User: The target is a helix-turn-helix transcriptional regulator from Burkholderiaceae.

Target sequence: MHSQNLAFGKALRSLRKARKATQRDLAVRARLDRSYISSLELGEASPTLDTLLALSRALGISLTEFAAAIERELDSTQSHPQPSES

Starting binder: GREEIRREFRRFMRDGRGLYEEDAAAEIAAAGSAGEARRAAERFLRDFQNFQQKMIAMWARRYGLSPEIIEDLREIAREAREALREYAERLLA

Model: All structures and binding outcomes here are computed predictions, and none comes from an assay.

User: I only have budget for variants that improve binding. Does Phe44 to Trp in the binder qualify?

Model: It doesn't; predicted binding goes down. Phe44, on the binder's second helix, only grazes target Arg34. With Trp, no reliable binding pose emerges, perhaps because the larger ring fits poorly. The starting binder remains the template, the best design so far.

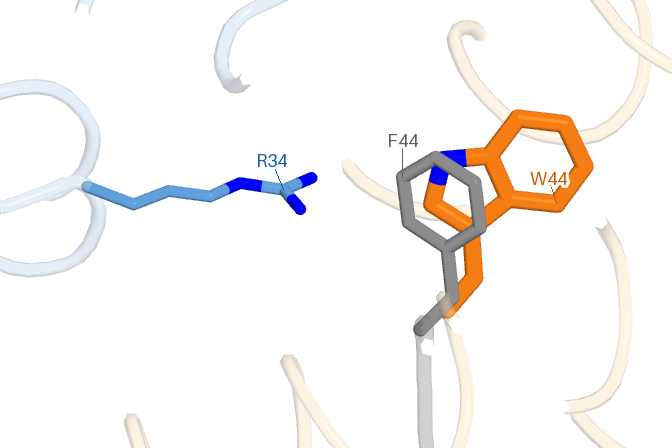
Phe44 to Trp beside target Arg34, with the old side chain gray, the new one orange and target residues blue. These views use one predicted model apiece and draw its polar contacts as dashes; some don't hold up in repeat predictions, and the text doesn't count them.

User: Does Phe51 to Ile help or hurt?

Model: It hurts predicted binding badly. Phe51, on the second helix, rests against target Ser35, Ser38 and Leu42 and makes a backbone hydrogen bond with Ser35. The variant's placement is uncertain; branched Ile may not cover that surface as a flat ring does.

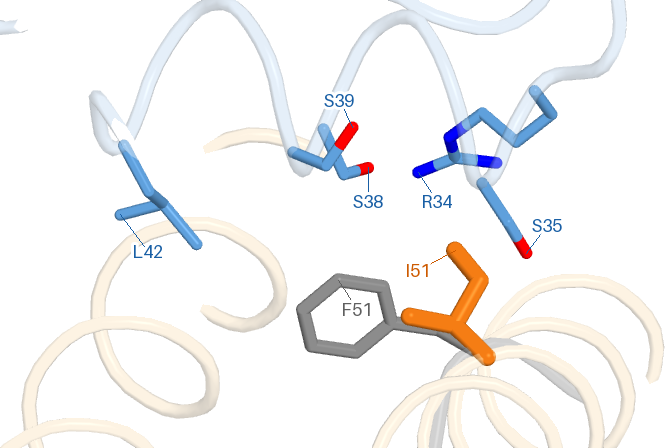
Phe51 to Ile, overlaid on the template's pose, near target Ser35, Ser38 and Leu42.

User: True or false: the Gln49 to Arg variant would outperform the template in binding.

Model: False, the two are predicted to tie. Neither side chain at this second-helix position keeps contact with the target, and Gln49 stays.

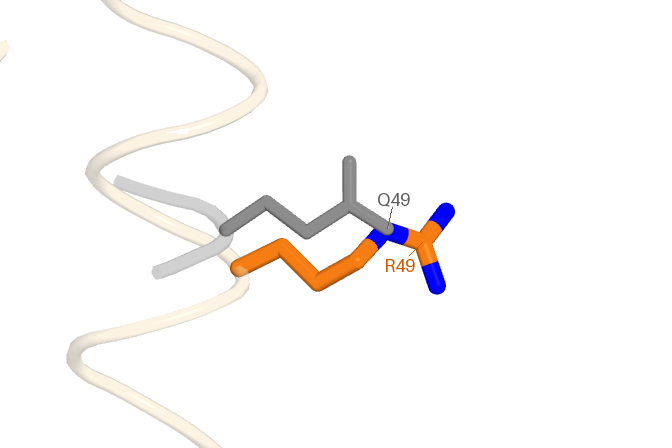
Gln49 to Arg, with no target residue close enough to draw.

User: Does Glu22 to Arg give better affinity than the template has?

Model: No, poorer predicted affinity. Glu22, on the first helix, forms salt bridges with target Arg13 and Lys17. Arg would probably repel both, though the variant has no dependable pose to confirm it.

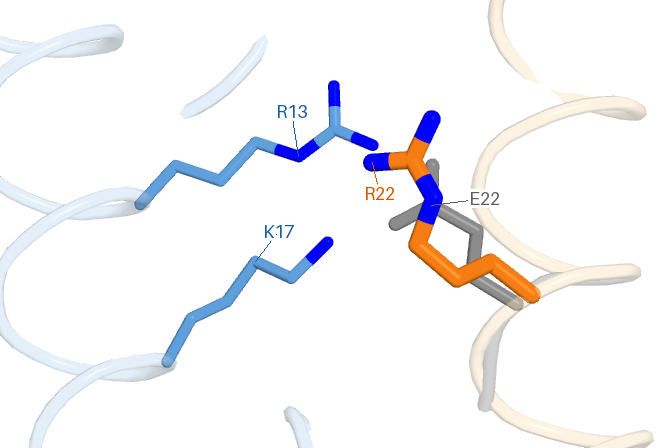
Glu22 to Arg, overlaid on the template's pose, near target Arg13 and Lys17.

User: Would the Phe12 to Leu variant outcompete the template for the target?

Model: Yes, it is predicted to. Both residues lie against target Leu42 and Glu44 from the first helix, and binder Lys54 now gains a hydrogen bond to target Ser35. The smaller side chain may let the binder settle better. Leu12 joins the template.

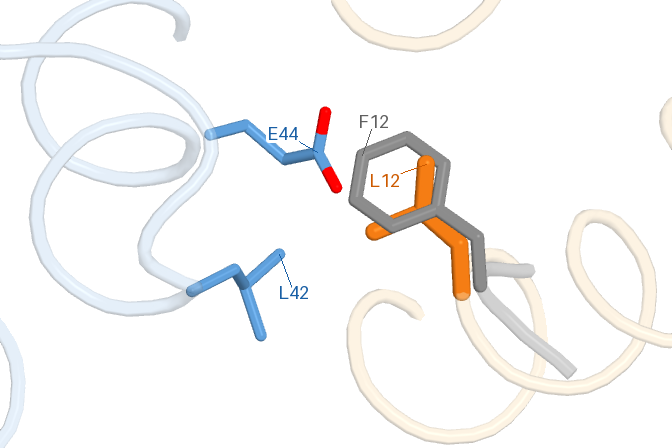
Phe12 to Leu beside target Leu42 and Glu44.

User: Does Asp23 to Trp with Phe51 to His qualify for my budget?

Model: It doesn't; predicted binding drops sharply. Asp23, on the first helix, pairs with target Arg34 and hydrogen bonds to the backbone of Gln23 and Arg24, while binder Phe51 covers target Leu42. The variant's pose is unresolved, and neither replacement can be blamed alone.

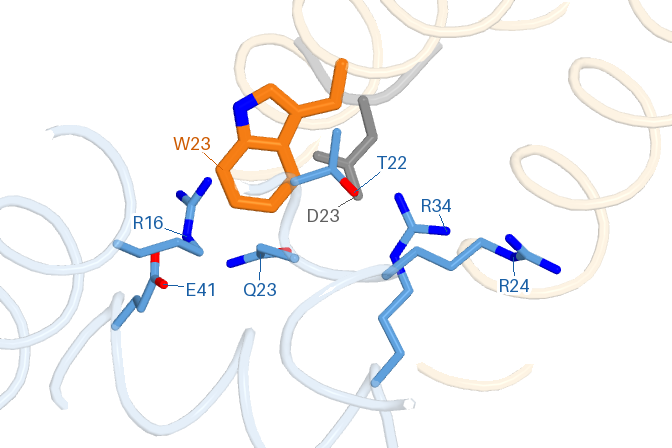
Asp23 to Trp, overlaid on the template's pose, near target Gln23, Arg24 and Arg34.

User: Does Asn50 to Asp help or hurt?

Model: It helps predicted binding. Asn50, on the second helix, has no lasting target contact, whereas Asp brushes target Ser35. Binder Met58 also gains contact with target Glu44. These small changes don't clearly explain the gain, but Asp50 is carried forward.

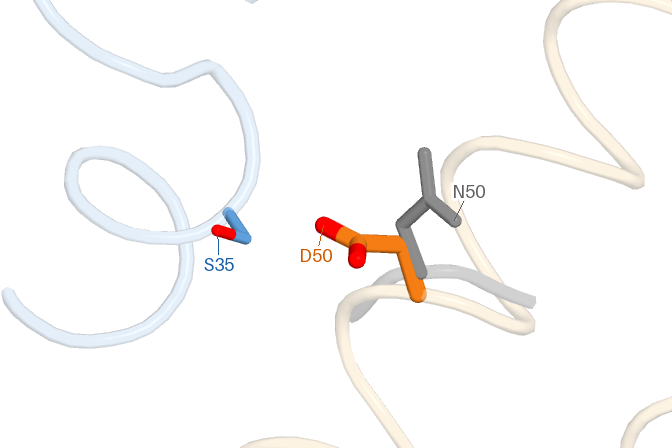
Asn50 to Asp beside target Ser35.

User: True or false: Asp15 to Leu with Gly16 to Met would outperform the template.

Model: False, it is expected to underperform by a wide margin. Both original first-helix residues just reach target Leu42. Added bulk may crowd the interface, but no trustworthy pose shows this or separates the two effects.

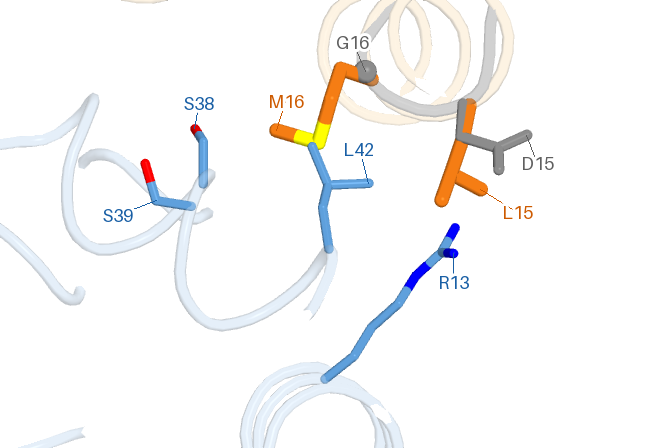
Asp15 to Leu and Gly16 to Met, overlaid on the template's pose, near target Arg13 and Leu42.

User: Does Asp23 to Gln give better affinity than the template has?

Model: No, far poorer predicted affinity, with no settled pose. Gln is longer and neutral, so it cannot keep the salt bridge to target Arg34 and probably fits less well against the backbone of target Gln23 and Arg24.

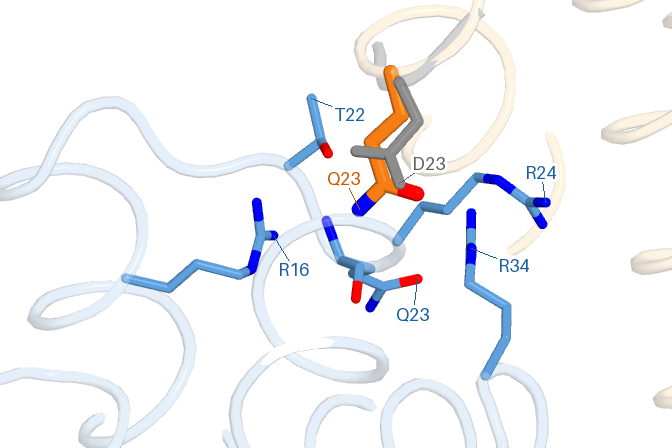
Asp23 to Gln, overlaid on the template's pose, near target Gln23, Arg24 and Arg34.

User: Would the Phe51 to Tyr variant outcompete the template?

Model: No, it is predicted to lose heavily. Tyr keeps the ring's contacts with target Ser38 and Leu42 and also meets Ser35, so the contacts don't explain the loss. One possibility is that the hydroxyl is buried without a good partner.

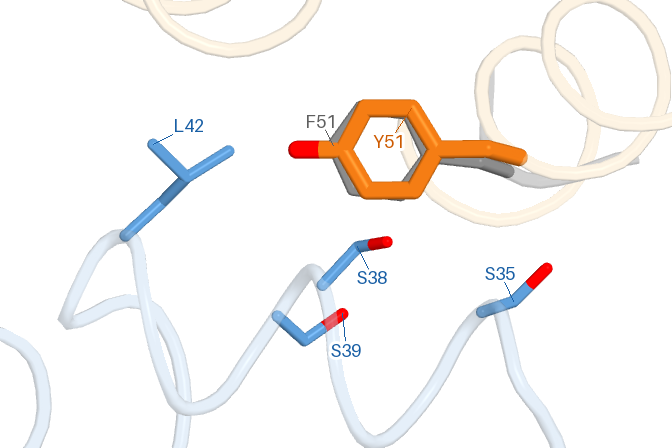
Phe51 to Tyr among target Ser35, Ser38, Ser39 and Leu42.

User: Does Phe44 to Asp with Asp47 to Glu earn a place in my budget?

Model: It does; predicted binding goes up greatly. On the second helix, Phe44 lies against target Arg24 and Arg34, and Asp47 hardly reaches Arg34. The new Asp44 and Glu47 each form salt bridges with both arginines, and Glu47 also lies along Arg34. Matching charge and longer reach are plausible reasons, and both replacements enter the template.

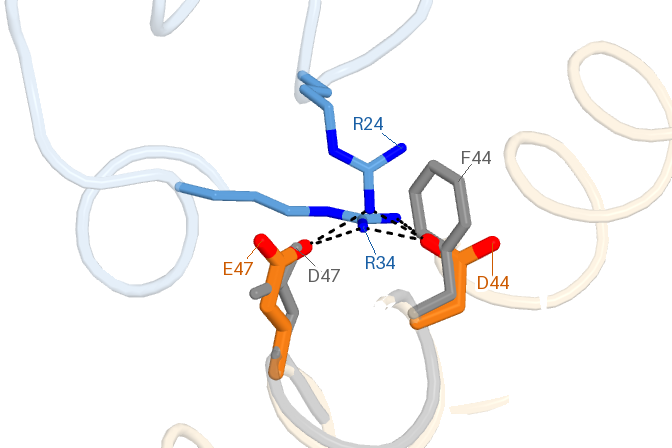
Phe44 to Asp and Asp47 to Glu beside target Arg24 and Arg34.

User: Does Arg43 to Ala help or hurt?

Model: Neither, in the predictions. Arg43, on the second helix, leans on target Arg24 despite their like charges, while Ala scarcely reaches it. Binder Phe51 gains contact with target Ser39, but binder Asp23 loses its packing against target Gln23 and its hydrogen bond to Arg24's backbone. Gains and losses may cancel, and Arg43 stays.

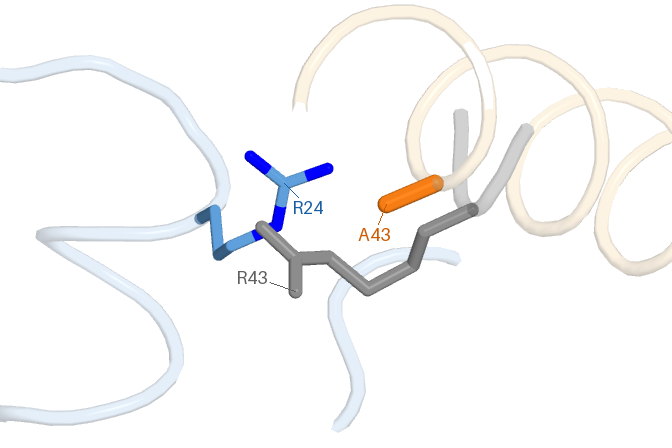
Arg43 to Ala beside target Arg24.

User: True or false: Leu19 to Gly with Asp44 to Phe would outperform the template.

Model: False, its computed binding is far weaker. Leu19, on the first helix, nestles against target Arg13, Gln23 and Leu42; Gly offers only a backbone hydrogen bond to Arg34. Phe44 touches target Arg24 but gives up both salt bridges, and binder Tyr20 loses its hold on target Ser38. Either replacement could be responsible, or both.

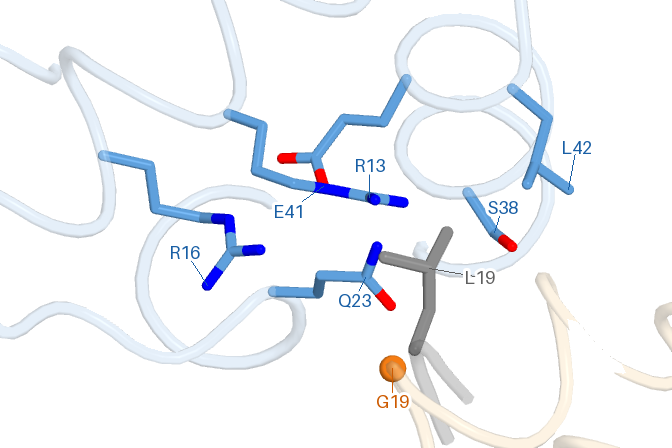
Leu19 to Gly near target Arg13, Gln23 and Leu42.

User: Does Asp23 to Leu with Phe51 to Trp give better affinity than the template has?

Model: No, much poorer predicted affinity, and the binder cannot be placed reliably. Leu cannot reproduce Asp23's salt bridge and hydrogen bonds, and Trp may be too large against target Ser35, Ser38 and Leu42. Their separate shares are unknown.

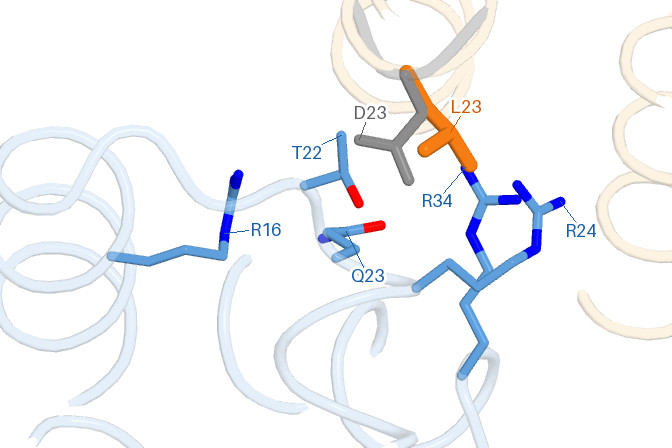
Asp23 to Leu, overlaid on the template's pose, near target Gln23, Arg24 and Arg34.

User: Would the Asp50 to Leu variant outcompete the template?

Model: Plausibly not; the predictions look evenly matched. Leu gives up the faint contact with target Ser35, while binder Lys54 gains packing there. This suggests the earlier gain at position 50 doesn't depend on negative charge. Asp50 stays.

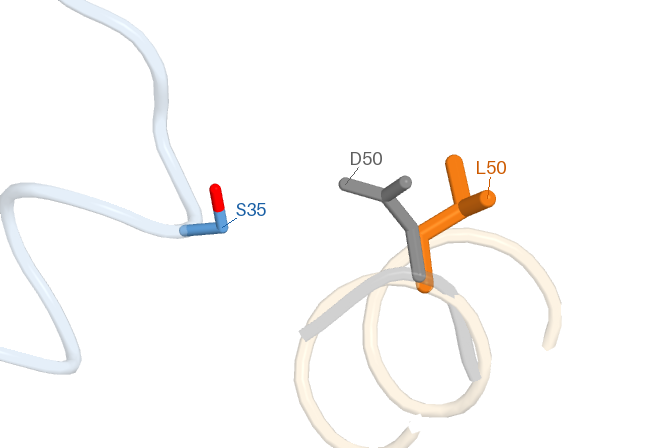
Asp50 to Leu beside target Ser35.

User: On the same budget, does Leu19 to Glu with Asp44 to Glu qualify?

Model: It doesn't; predicted binding falls steeply. Glu19 gains salt bridges to target Arg13, Arg16 and Lys17, but loses contact with Leu42 and sits near the target's negative Glu41. The binder's Glu44 bridges to target Arg34 but no longer to Arg24, and binder Trp59 stops resting on the target's Glu44. These costs may outweigh the new bridges, though neither replacement is isolated.

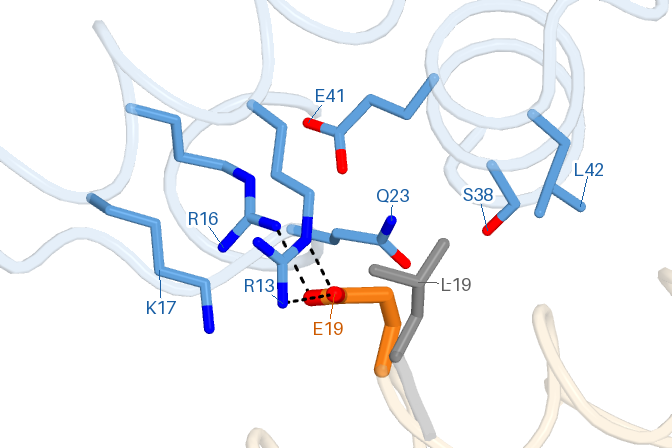
Leu19 to Glu near target Arg13, Arg16, Lys17, Glu41 and Leu42.

User: Does Glu22 to Trp help or hurt?

Model: It hurts predicted binding severely, leaving no convincing pose. Like Arg at this position, Trp cannot form the salt bridges to target Arg13 and Lys17, which suggests that the acid matters.

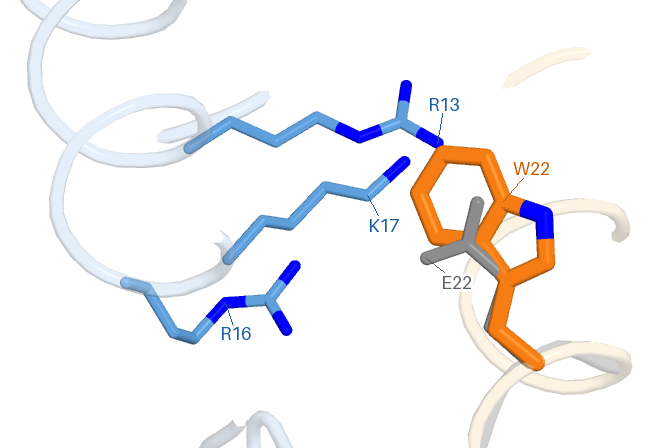
Glu22 to Trp, overlaid on the template's pose, near target Arg13, Arg16 and Lys17.

User: True or false: the Asp44 to Ile variant would outperform the template.

Model: False, it is predicted to underperform. Salt bridges to target Arg24 and Arg34 give way to a glancing contact with Arg34. Since binder Glu47 is unchanged, Asp44 appears to contribute in its own right.

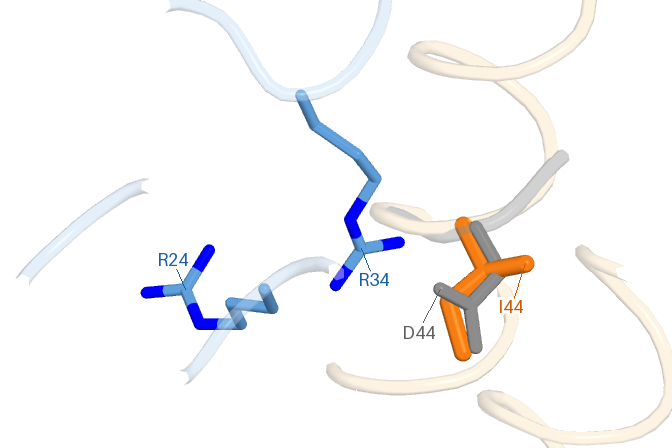
Asp44 to Ile beside target Arg24 and Arg34.

User: Does Tyr20 to Trp give better affinity than the template has?

Model: No, poorer modelled affinity. Either ring lies against target Arg34 and Ser38 from the first helix, but only Tyr hydrogen bonds to Ser38. Binder Glu47 also loses packing against target Arg34, and binder Lys54 its hydrogen bond to target Ser35. Both the missing hydroxyl and the extra bulk may matter.

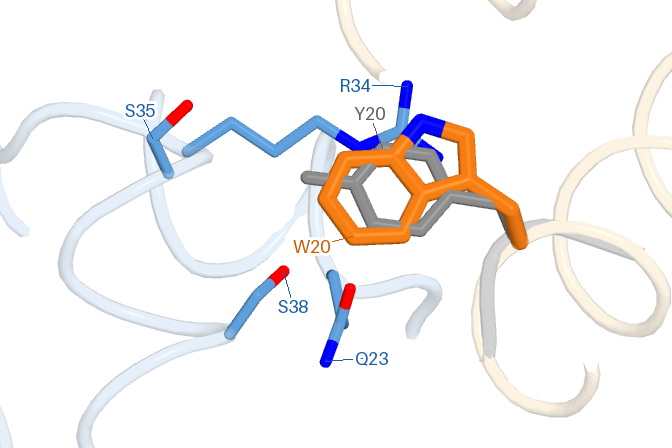
Tyr20 to Trp near target Arg34, Ser35 and Ser38.

User: Which design is best overall?

Model: The template carrying Phe12 to Leu, Phe44 to Asp, Asp47 to Glu and Asn50 to Asp. It is predicted to bind far better than the start, with a confidently modelled interface.

Its sequence: GREEIRREFRRLMRDGRGLYEEDAAAEIAAAGSAGEARRAAERDLREFQDFQQKMIAMWARRYGLSPEIIEDLREIAREAREALREYAERLLA

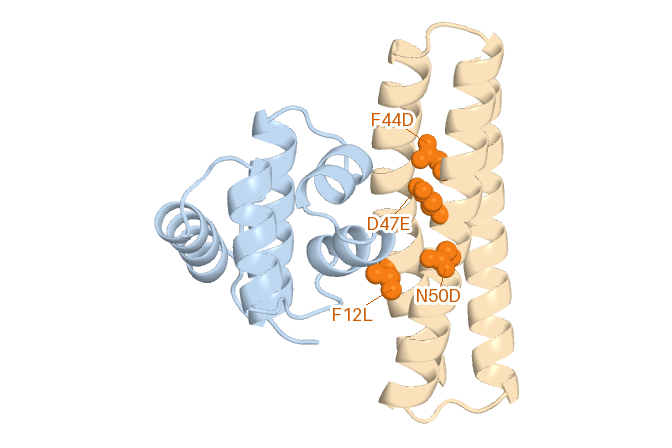
The whole final complex, with the target pale blue, the binder pale orange and side chains that differ from the start as orange spheres.

User: What does this target want from a binder?

Model: The predictions favor well-placed acids facing its basic residues: binder Glu22 against target Arg13 and Lys17, binder Asp23 against target Arg34 and the backbone of Gln23 and Arg24, and binder Asp44 and Glu47 against target Arg24 and Arg34.

They also favor closely fitted nonpolar side chains around target Leu42, namely the binder's Leu12, Leu19 and Phe51, although Leu19 is only varied alongside another position. Binder Tyr20 supplies both a ring and a hydrogen bond for target Ser38. Binder positions 43 and 49 look more tolerant, and position 50 takes Asp or Leu about equally well.

The predictions disfavor removing the binder's acids at 22, 23 or 44, exchanging Phe51 even for the similar Tyr, enlarging Tyr20 to Trp, and putting Leu and Met together at 15 and 16. Extra salt bridges are no guarantee of better predicted binding when existing contacts are lost in the exchange.